# Tuning a minibinder against an F420-dependent oxidoreductase

The target was a TIGR03618 family F420-dependent PPOX class oxidoreductase from Chloroflexota.

Target sequence: MSAKRLHDPAIRAFLERPRFATLSTVNADGAPFSAVVWYALEGDRILFNSADGRRWPANLRRDPRVAIMIEEGYNYVQIIGRVHIIDDQEAAQAQMAKITARYITKPEILAERIAEFKKQTRIGFELSPTAILTHGEPGVKRTVGGS

Starting binder: MSEDEFDEEEYQKFLAMLQDFLAKGMPMSPLNLRAILSSKPTTKGDLEELWEMLQTHREIWESKRAEEESR

Computed backbone of the complex, before any changes:
């Protein structure tokens, strides 16, 4: 299966909507672990972020291999690769703010969420894709019946 | 050690709140929902992340409803 580029217009259009993704990481015993994350795009990277004391961030510190699945109905984009970890708090907080701004559009609520994140020690992640797998018609906008 | 343990009562509150919002029509993908429900959190941090995620789903849903009402 040939790798697709993150800059493919159809793939990019699909991912630029503020969707929620399922992230798969590897536990210490080798078992898979799934979590729901939110994300942003930056150049050729997928950005996501968490705080200390959580399972999937700890998994990624031990083993940087990751798969992230973004779907809408039967359409999906799966991105596989490895992460680079951002521990610098200014950088990690800026990344969290960038991600949050994709999902929260009301300025006062966005500012409140960013202020809450600043009370935490955040961990930033940058996924460098090694494979992108798709099914259906990613990038095609569909009207979802309200749910 | 016990500082990292999640609060079972708080987890039950999270589940009740999630269920309430789903019943009111908040959208959530089936894959995301299964990921949330198939694994009970084991740390306080994991539970905090679930609350963060629920809050974000709510805020998107409420914002979209407000846009539809202003049309």
């Amino acid at each position: 299966m040939s790798a697709k580029r993150l800059h493919d217009p159809a793939i990019r259009a699909f991912l630029e909507r503020p969707r929620f993704a399922t992230l798969s990481t590897v536990n210490a015993d080798g078992a898979p672990f799934s979590a729901v994350v939110w994300y942003a795009l930056e150049g050729d990277r997928i950005l996501f972020n968490s705080a200390d004391g959580r399972r999937w961030p700890a998994n990624l510190r031990r083993d940087p291999r990751v798969a992230i699945m973004i779907e809408e109905g039967y359409n999906y984009v799966q991105i596989i690769g490895r992460v680079h970890i951002i521990d610098d708090q200014e950088a990690a907080q800026a990344q969290m703010a960038k991600i949050t701004a994709r999902y929260i559009t009301k300025p006062e609520i966005l500012a409140e969420r960013i202020a809450e994140f600043k009370k935490q020690t955040r961990i930033g992640f940058e996924l460098s894709p090694t494979a992108i797998l798709t099914h259906g018609e990613p990038g095609v906008k569909r009207t979802v019946g309200g749910s | 050690m016990s500082e990292d343990e999640f609060d079972e009562e708080e987890y039950q509150k999270f589940l009740a709140m999630l269920q309430d919002f789903l019943a009111k029509g908040m959208p959530m993908s089936p894959l995301n929902l299964r990921a949330i429900l198939s694994s009970k959190p084991t740390t306080k941090g994991d539970l905090e992340e679930l609350w963060e995620m629920l809050q974000t789903h709510r805020e998107i849903w409420e914002s979209k409803r407000a846009e539809e009402e202003s049309r």

Nothing here was measured in a lab: the structures and the effect of every change are computer predictions.

## Step 1: Ser29 and Glu49

When the binder's serine 29 to aspartate and glutamate 49 to proline were introduced, the predicted complex was far weaker, and the model could not place the binder reliably. Ser29, in a loop, had hydrogen-bonded to the target's Glu71, which an aspartate would tend to repel. Glu49, in the binder's third helix, had formed a salt bridge with the target's Arg54 and hydrogen bonds with its Ser50 and Trp56. Proline offers none of that and disrupts helices, so either change could have been responsible.

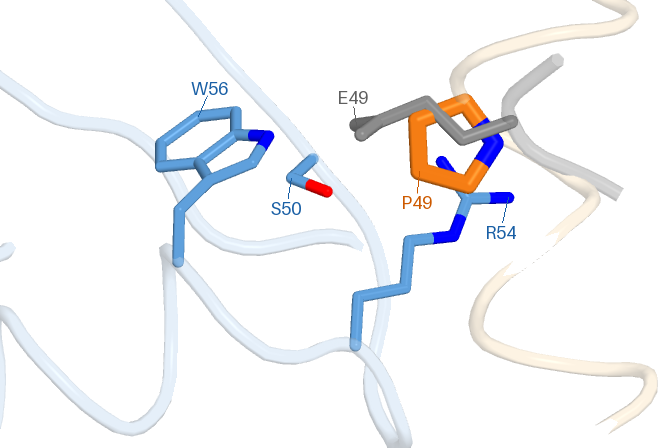
Glutamate 49 to proline, laid onto the earlier pose near the target's Ser50, Arg54 and Trp56, with the old side chain gray, the new one orange and target residues blue. Here and below, any dashes link polar atoms that lie close in one sampled model; the text counts only contacts that most of the models share.

## Step 2: Asp46 and His57

With aspartate 46 to glutamate and histidine 57 to tyrosine, predicted binding was compromised. Asp46 had hydrogen-bonded to the backbone of the target's Arg55, whereas the longer glutamate made a salt bridge with its side chain. Tyr57 lay against the target's Phe20, as histidine had. Meanwhile, the binder's Thr43, Glu48 and Glu49 lost polar links to the target's Gly53, Arg54 and Ser50, respectively, which may have outweighed the new charge pair.

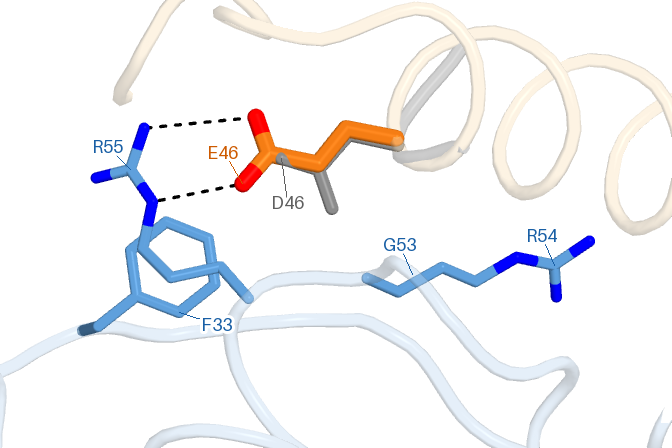
Aspartate 46 to glutamate, with the target's Gly53, Arg54 and Arg55.

## Step 3: Leu31 and Glu48

The variant with leucine 31 to phenylalanine and glutamate 48 to leucine had much lower predicted affinity than the best design so far, and no dependable binding arrangement emerged. Leu31, in the binder's second helix, had nestled against the target's Thr22, Met69 and Glu71, where a rigid ring may have been too bulky. Leucine at 48 also could not keep the salt bridge to the target's Arg54.

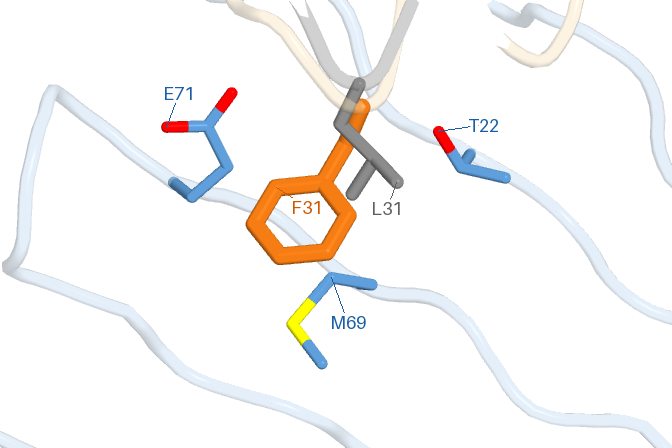
Leucine 31 to phenylalanine, with the target's Thr22, Met69 and Glu71.

## Step 4: Glu48 and Glu52

Once glutamate 48 to aspartate and glutamate 52 to serine went in, the best design so far remained the better predicted binder by a wide margin. The variant's position on the target was uncertain. Glu52 had bridged the target's Arg54 and Arg122, hydrogen-bonded to its Gln120 and rested against its Phe117. Serine has neither the charge nor the reach for that job, although shortening the acid at 48 may also have hurt.

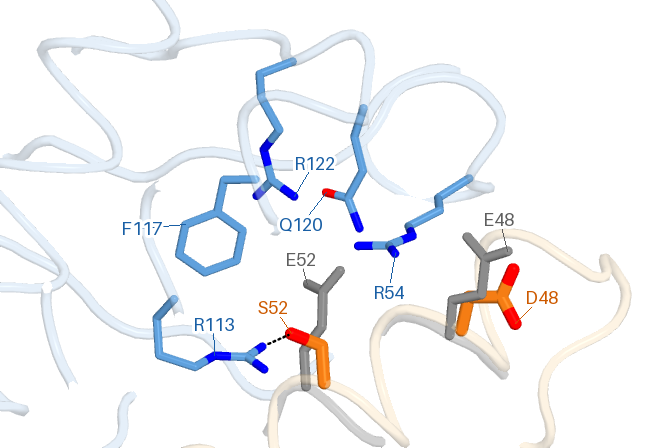
Glutamate 52 to serine and glutamate 48 to aspartate, with the target's Arg54, Phe117, Gln120 and Arg122.

## Step 5: Ile36 and Glu52

Isoleucine 36 to valine with glutamate 52 to asparagine appeared highly detrimental to predicted binding, again leaving no trustworthy complex. The binder's Ile36 had touched the target's Val36, and valine trims that side chain by only one carbon. The likelier cause was asparagine, which can hydrogen-bond but cannot balance the charge of the target's Arg54 and Arg122.

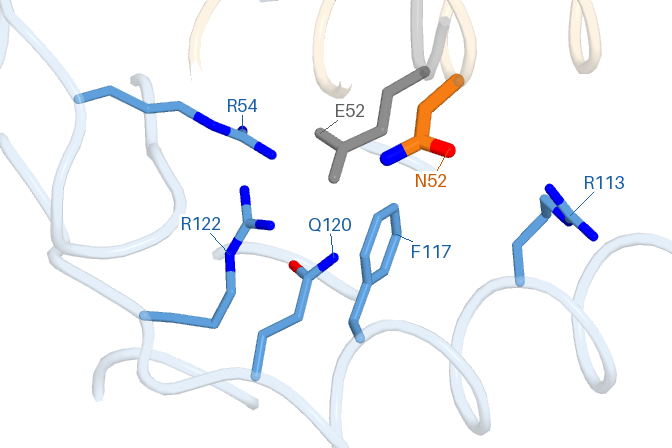
Glutamate 52 to asparagine, with the target's Arg54, Gln120 and Arg122.

## Step 6: Asn32 and Thr56

When asparagine 32 to isoleucine and threonine 56 to phenylalanine were introduced, the modelled complex was weaker. Ile32 kept contact with the target's Phe20 and Val36 and added Ala21, but gave up the hydrogen bond to Thr22. Phe56 reached the target's Thr100 and Ile104 while losing Phe20 and the hydrogen bond to Arg113. The binder's Leu31, Thr43 and Glu48 also lost contacts. Extra hydrophobic surface apparently did not make up for these losses.

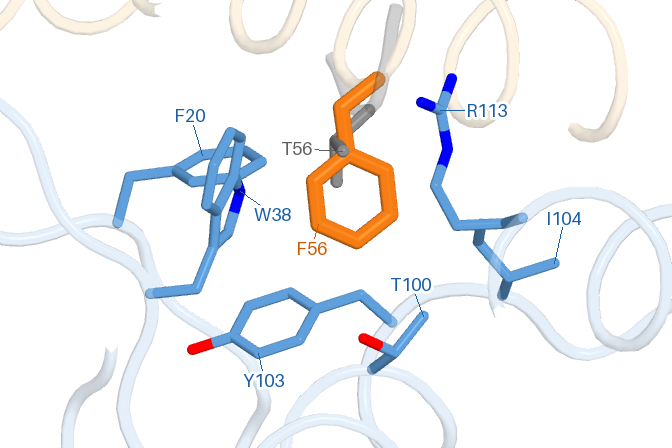
Threonine 56 to phenylalanine, with the target's Phe20, Trp38, Tyr103, Ile104 and Arg113.

## Step 7: Glu49 and His57

With glutamate 49 to threonine and histidine 57 to tryptophan, predicted binding was badly compromised, and the binder found no convincing placement. Threonine is neutral, so it could not replace the salt bridge to the target's Arg54. Tryptophan may also have crowded the target's Phe20, where the smaller histidine ring had fitted.

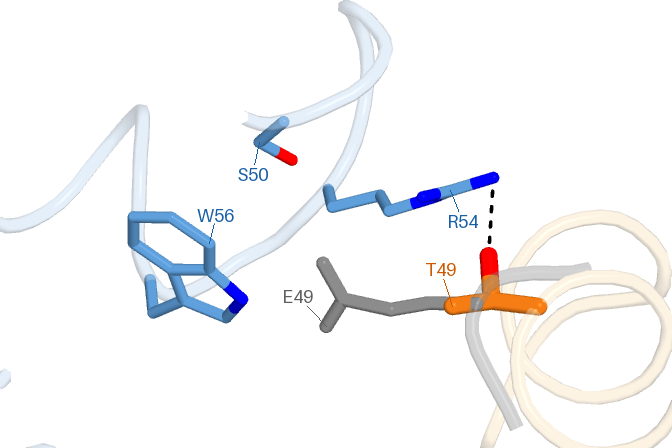
Glutamate 49 to threonine, with the target's Ser50, Arg54 and Trp56.

## Step 8: Glu49 and Ile60

The variant with glutamate 49 to tyrosine and isoleucine 60 to glutamate had far lower predicted affinity, with no reliable structure for the complex. Tyrosine again removed the acid facing the target's Arg54. Ile60 had sat against the target's Phe20 and Tyr103, an aromatic patch where burying a charge would be costly. Both changes plausibly mismatched their surroundings.

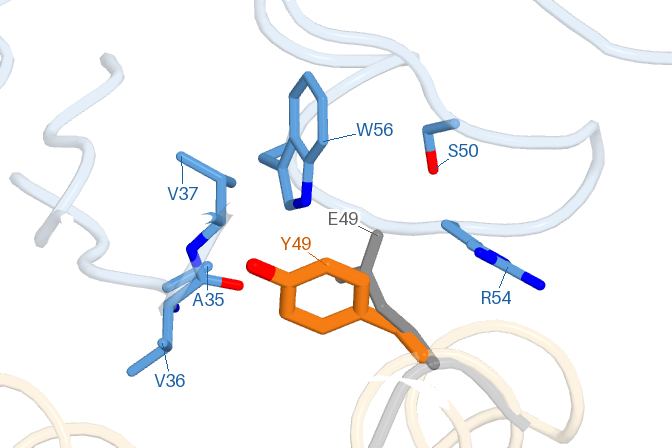
Glutamate 49 to tyrosine, laid onto the earlier pose, with the target's Val36, Ser50, Arg54 and Trp56.

## Step 9: Leu31 and His57

After leucine 31 to arginine and histidine 57 to asparagine, the best design so far was still much the stronger predicted binder, and the model could not settle where the variant sat. Arginine might seem a good partner for the target's Glu71, but it is long and charged for a spot that also includes Thr22 and Met69. Asparagine took away the ring that had met the target's Phe20. The two effects could not be separated.

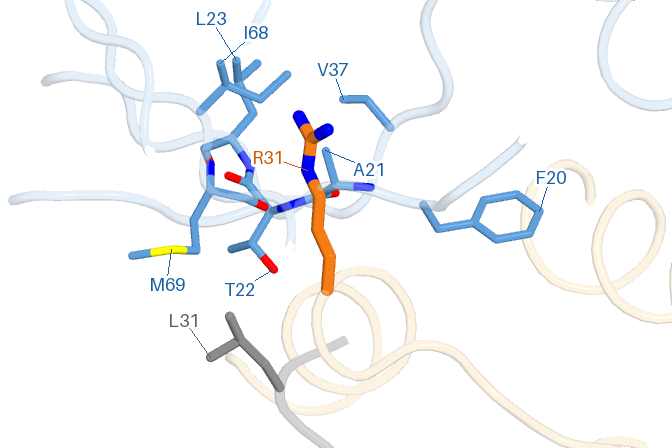
Leucine 31 to arginine, laid onto the earlier pose, with the target's Phe20, Thr22 and Met69.

## Step 10: Leu31 and Gly45

Leucine 31 to alanine with glycine 45 to lysine appeared detrimental to predicted binding. Ala31 still touched the target's Glu71 but no longer reached Thr22 or Met69. Lys45 kept the backbone hydrogen bond to the target's Arg54 and leaned on its Gly53. The binder's Ser39 gained a hydrogen bond to the target's Ser34 backbone, while Thr43 lost its bond to Gly53. Looser packing at 31, or a positive charge near the target's arginines, could explain the decline.

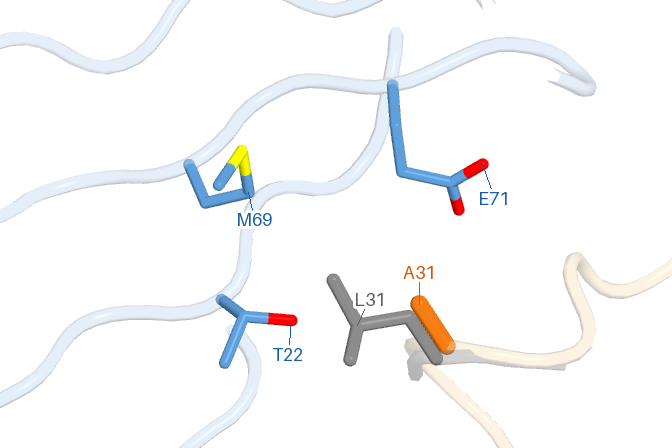
Leucine 31 to alanine, with the target's Thr22, Met69 and Glu71.

## Step 11: Gln55 and Glu59

When glutamine 55 to methionine and glutamate 59 to isoleucine were introduced, the predicted complex was about as tight as before, and the changes were not kept. Met55 lost glutamine's contact with the target's Arg113. Ile59 stayed against the target's Ile104 and Ile109 but could not form the salt bridge to Arg113, and the binder's Thr56 lost its hydrogen bond there too. Those links seemed dispensable, or perhaps a better hydrophobic match offset their loss.

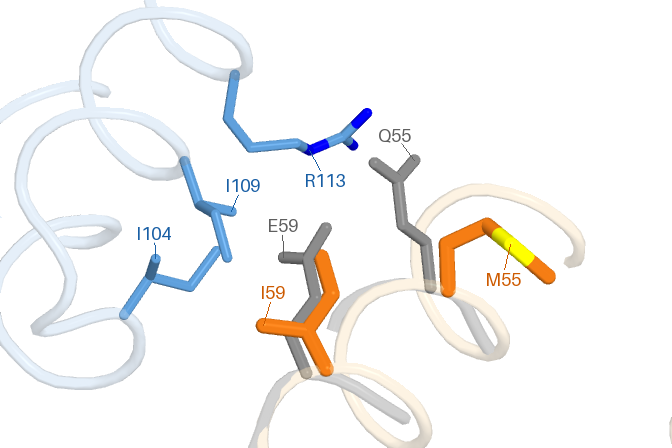
Glutamate 59 to isoleucine and glutamine 55 to methionine, with the target's Ile104, Ile109 and Arg113.

## Step 12: Ala35 and Glu52

With alanine 35 to isoleucine and glutamate 52 to glutamine, predicted binding was severely compromised, and the docking became unreliable. Glutamine has nearly glutamate's shape without its charge, which suggested that the target's Arg54 and Arg122 needed an acid. However, the binder's Ala35 had only grazed the target's Thr22, Ser34 and Val36, and isoleucine may have overfilled that gap.

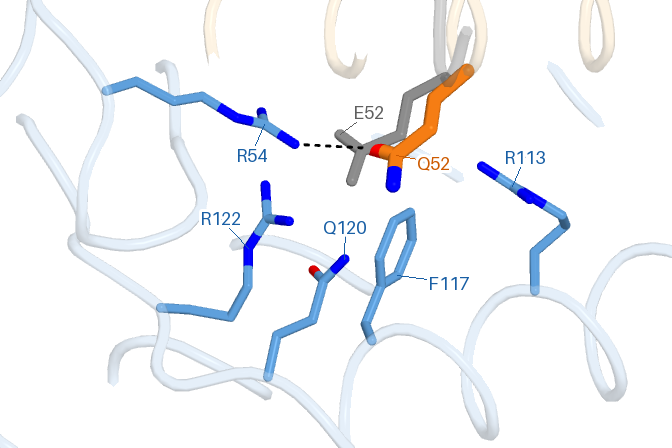
Glutamate 52 to glutamine, with the target's Arg54, Gln120 and Arg122.

## Step 13: Glu59 and Ile60

The variant with glutamate 59 to glutamine and isoleucine 60 to phenylalanine had higher predicted affinity and became the best design so far. Gln59 stayed against the target's Ile104 and Ile109, with a hydrogen bond to Arg113 replacing the salt bridge. Phe60 kept the target's Phe20 and Tyr103 and extended to Pro18. A ring plausibly suited this aromatic patch, though neither change was tested alone.

The gain came despite the binder's Glu48 losing its salt bridge to the target's Arg54, Glu52 its bond to Gln120, and Met53 its contact with Phe20.

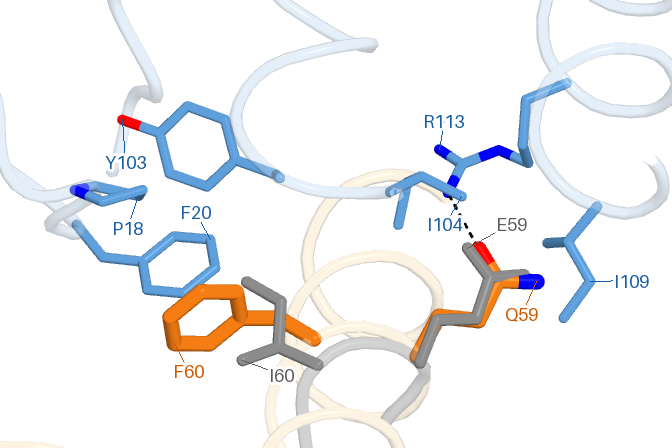
Glutamate 59 to glutamine and isoleucine 60 to phenylalanine, with the target's Pro18, Phe20, Tyr103, Ile104, Ile109 and Arg113.

## Step 14: Ala35 and Glu49

Once alanine 35 to valine and glutamate 49 to aspartate went in, the best design so far was outperformed in the prediction, and both were carried forward. The binder's Val35 spread from the target's Ser34 to its Ala35 and Val36, probably filling spare room along that strand. Asp49 lost the hydrogen bond to the target's Ser50 but kept Arg54 and Trp56. Unlike proline, threonine and tyrosine, it preserved the charge, which seemed to matter more than length. Elsewhere, the binder's Leu31 left the target's Thr22, and Gly45 lost its backbone bond to Arg54.

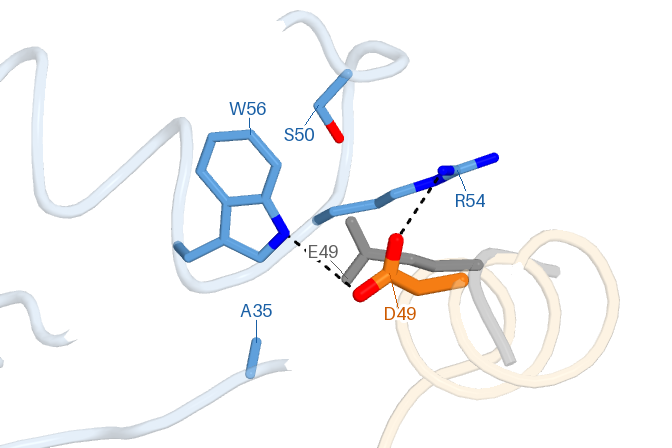
Glutamate 49 to aspartate, with the target's Ser50, Arg54 and Trp56.

## Step 15: Ser2 and Asn32

Serine 2 to arginine with asparagine 32 to phenylalanine appeared detrimental to predicted binding, so neither was kept. Position 2 made no lasting contact with the target either way. Asn32 had fitted against the target's Phe20 and Val36, but Phe32 met only Val36. The binder's Ile36 lost its contact with that valine, although Met53 regained Phe20. Together with step 6, this suggested that larger hydrophobic residues suited position 32 poorly.

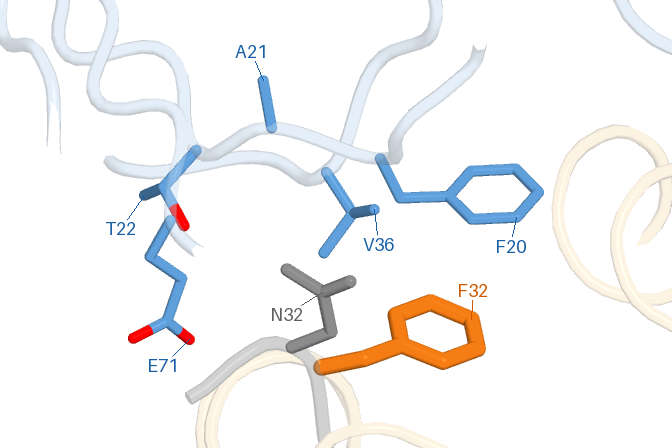
Asparagine 32 to phenylalanine, with the target's Phe20, Thr22 and Val36.

## Step 16: Gly45 and Met53

When glycine 45 to serine and methionine 53 to valine were introduced, the predicted complex was tighter, making this the best design so far. Ser45, like glycine, only brushed the target's Gly53 and Arg54. The binder's Met53 had touched the target's Val36, Val37 and Trp38, while valine retained just Val36. The contacts did not explain the improvement.

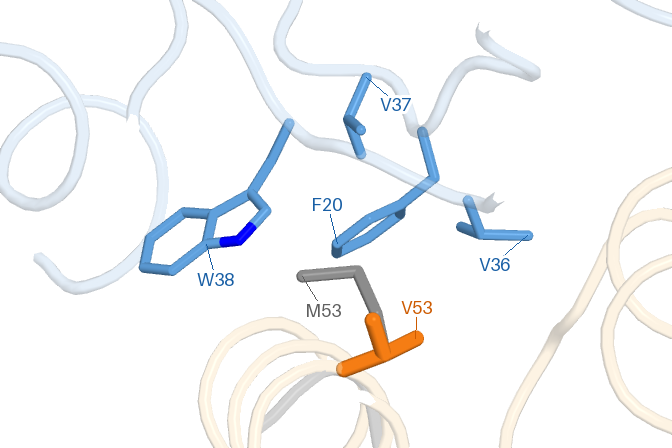
Methionine 53 to valine, with the target's Val36, Val37 and Trp38.

## Step 17: Glu52 and Glu67

With glutamate 52 to methionine and glutamate 67 to alanine, predicted binding was heavily compromised, with no credible placement, and the changes were dropped. Methionine might have preserved Glu52's contact with the target's Trp38, but not its salt bridges to Arg54 and Arg122. Alanine also removed a hydrogen bond to the target's Thr105. Every neutral replacement at 52 had now accompanied a large drop, though always alongside another change.

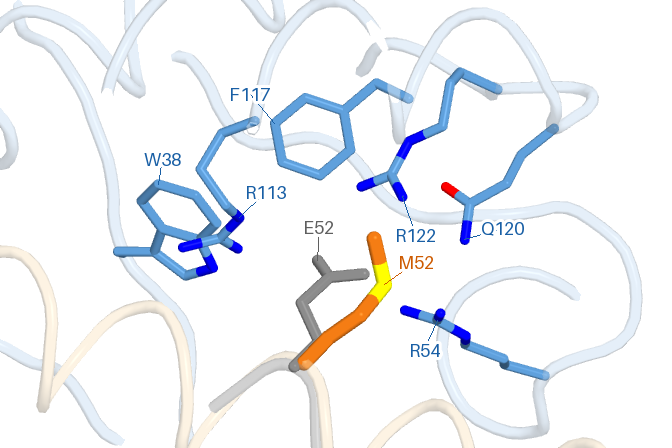
Glutamate 52 to methionine, laid onto the earlier pose, with the target's Trp38, Arg54 and Arg122.

## The final design and what the target wants

The best design overall came from step 16 and carried Val35, Ser45, Asp49, Val53, Gln59 and Phe60. Its interface was modelled with confidence, and it was predicted to bind far better than the starting design.

Final binder: MSEDEFDEEEYQKFLAMLQDFLAKGMPMSPLNLRVILSSKPTTKSDLEDLWEVLQTHRQFWESKRAEEESR

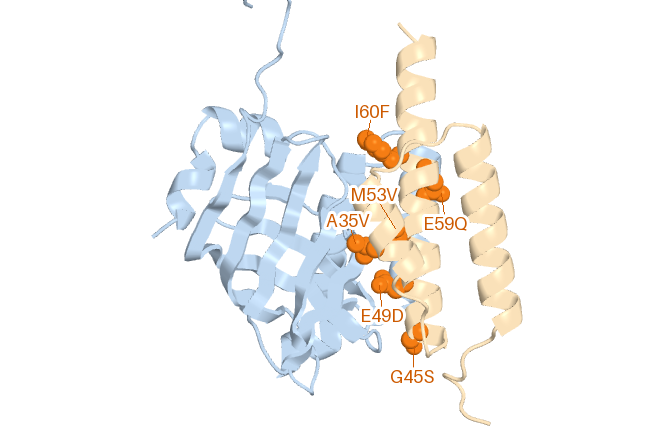
The final complex, with the target pale blue, the binder pale orange and the side chains that differ from the start as orange spheres.

Since all changes came in pairs, the lessons for single positions are inferences. Most consistently, the predictions favored acids facing the target's arginines: glutamate at binder position 52 for Arg54 and Arg122, and aspartate or glutamate at 49 for Arg54 and Trp56. Charge seemed unnecessary at 59, where glutamine served the target's Ile104, Ile109 and Arg113.

Around the target's Phe20, the predictions favored phenylalanine at binder position 60, with Asn32, Thr56 and His57 left in place. Along the target's strand from Ser34 to Val36, they favored compact hydrophobic side chains, namely the binder's Val35, Ile36 and Val53. Leucine remained the preferred residue at 31, beside the target's Glu71.

The predictions argued against neutral residues at 49 or 52, an acid at 60, a positive charge at 31, and bulkier rings at 31, 32, 56 or 57.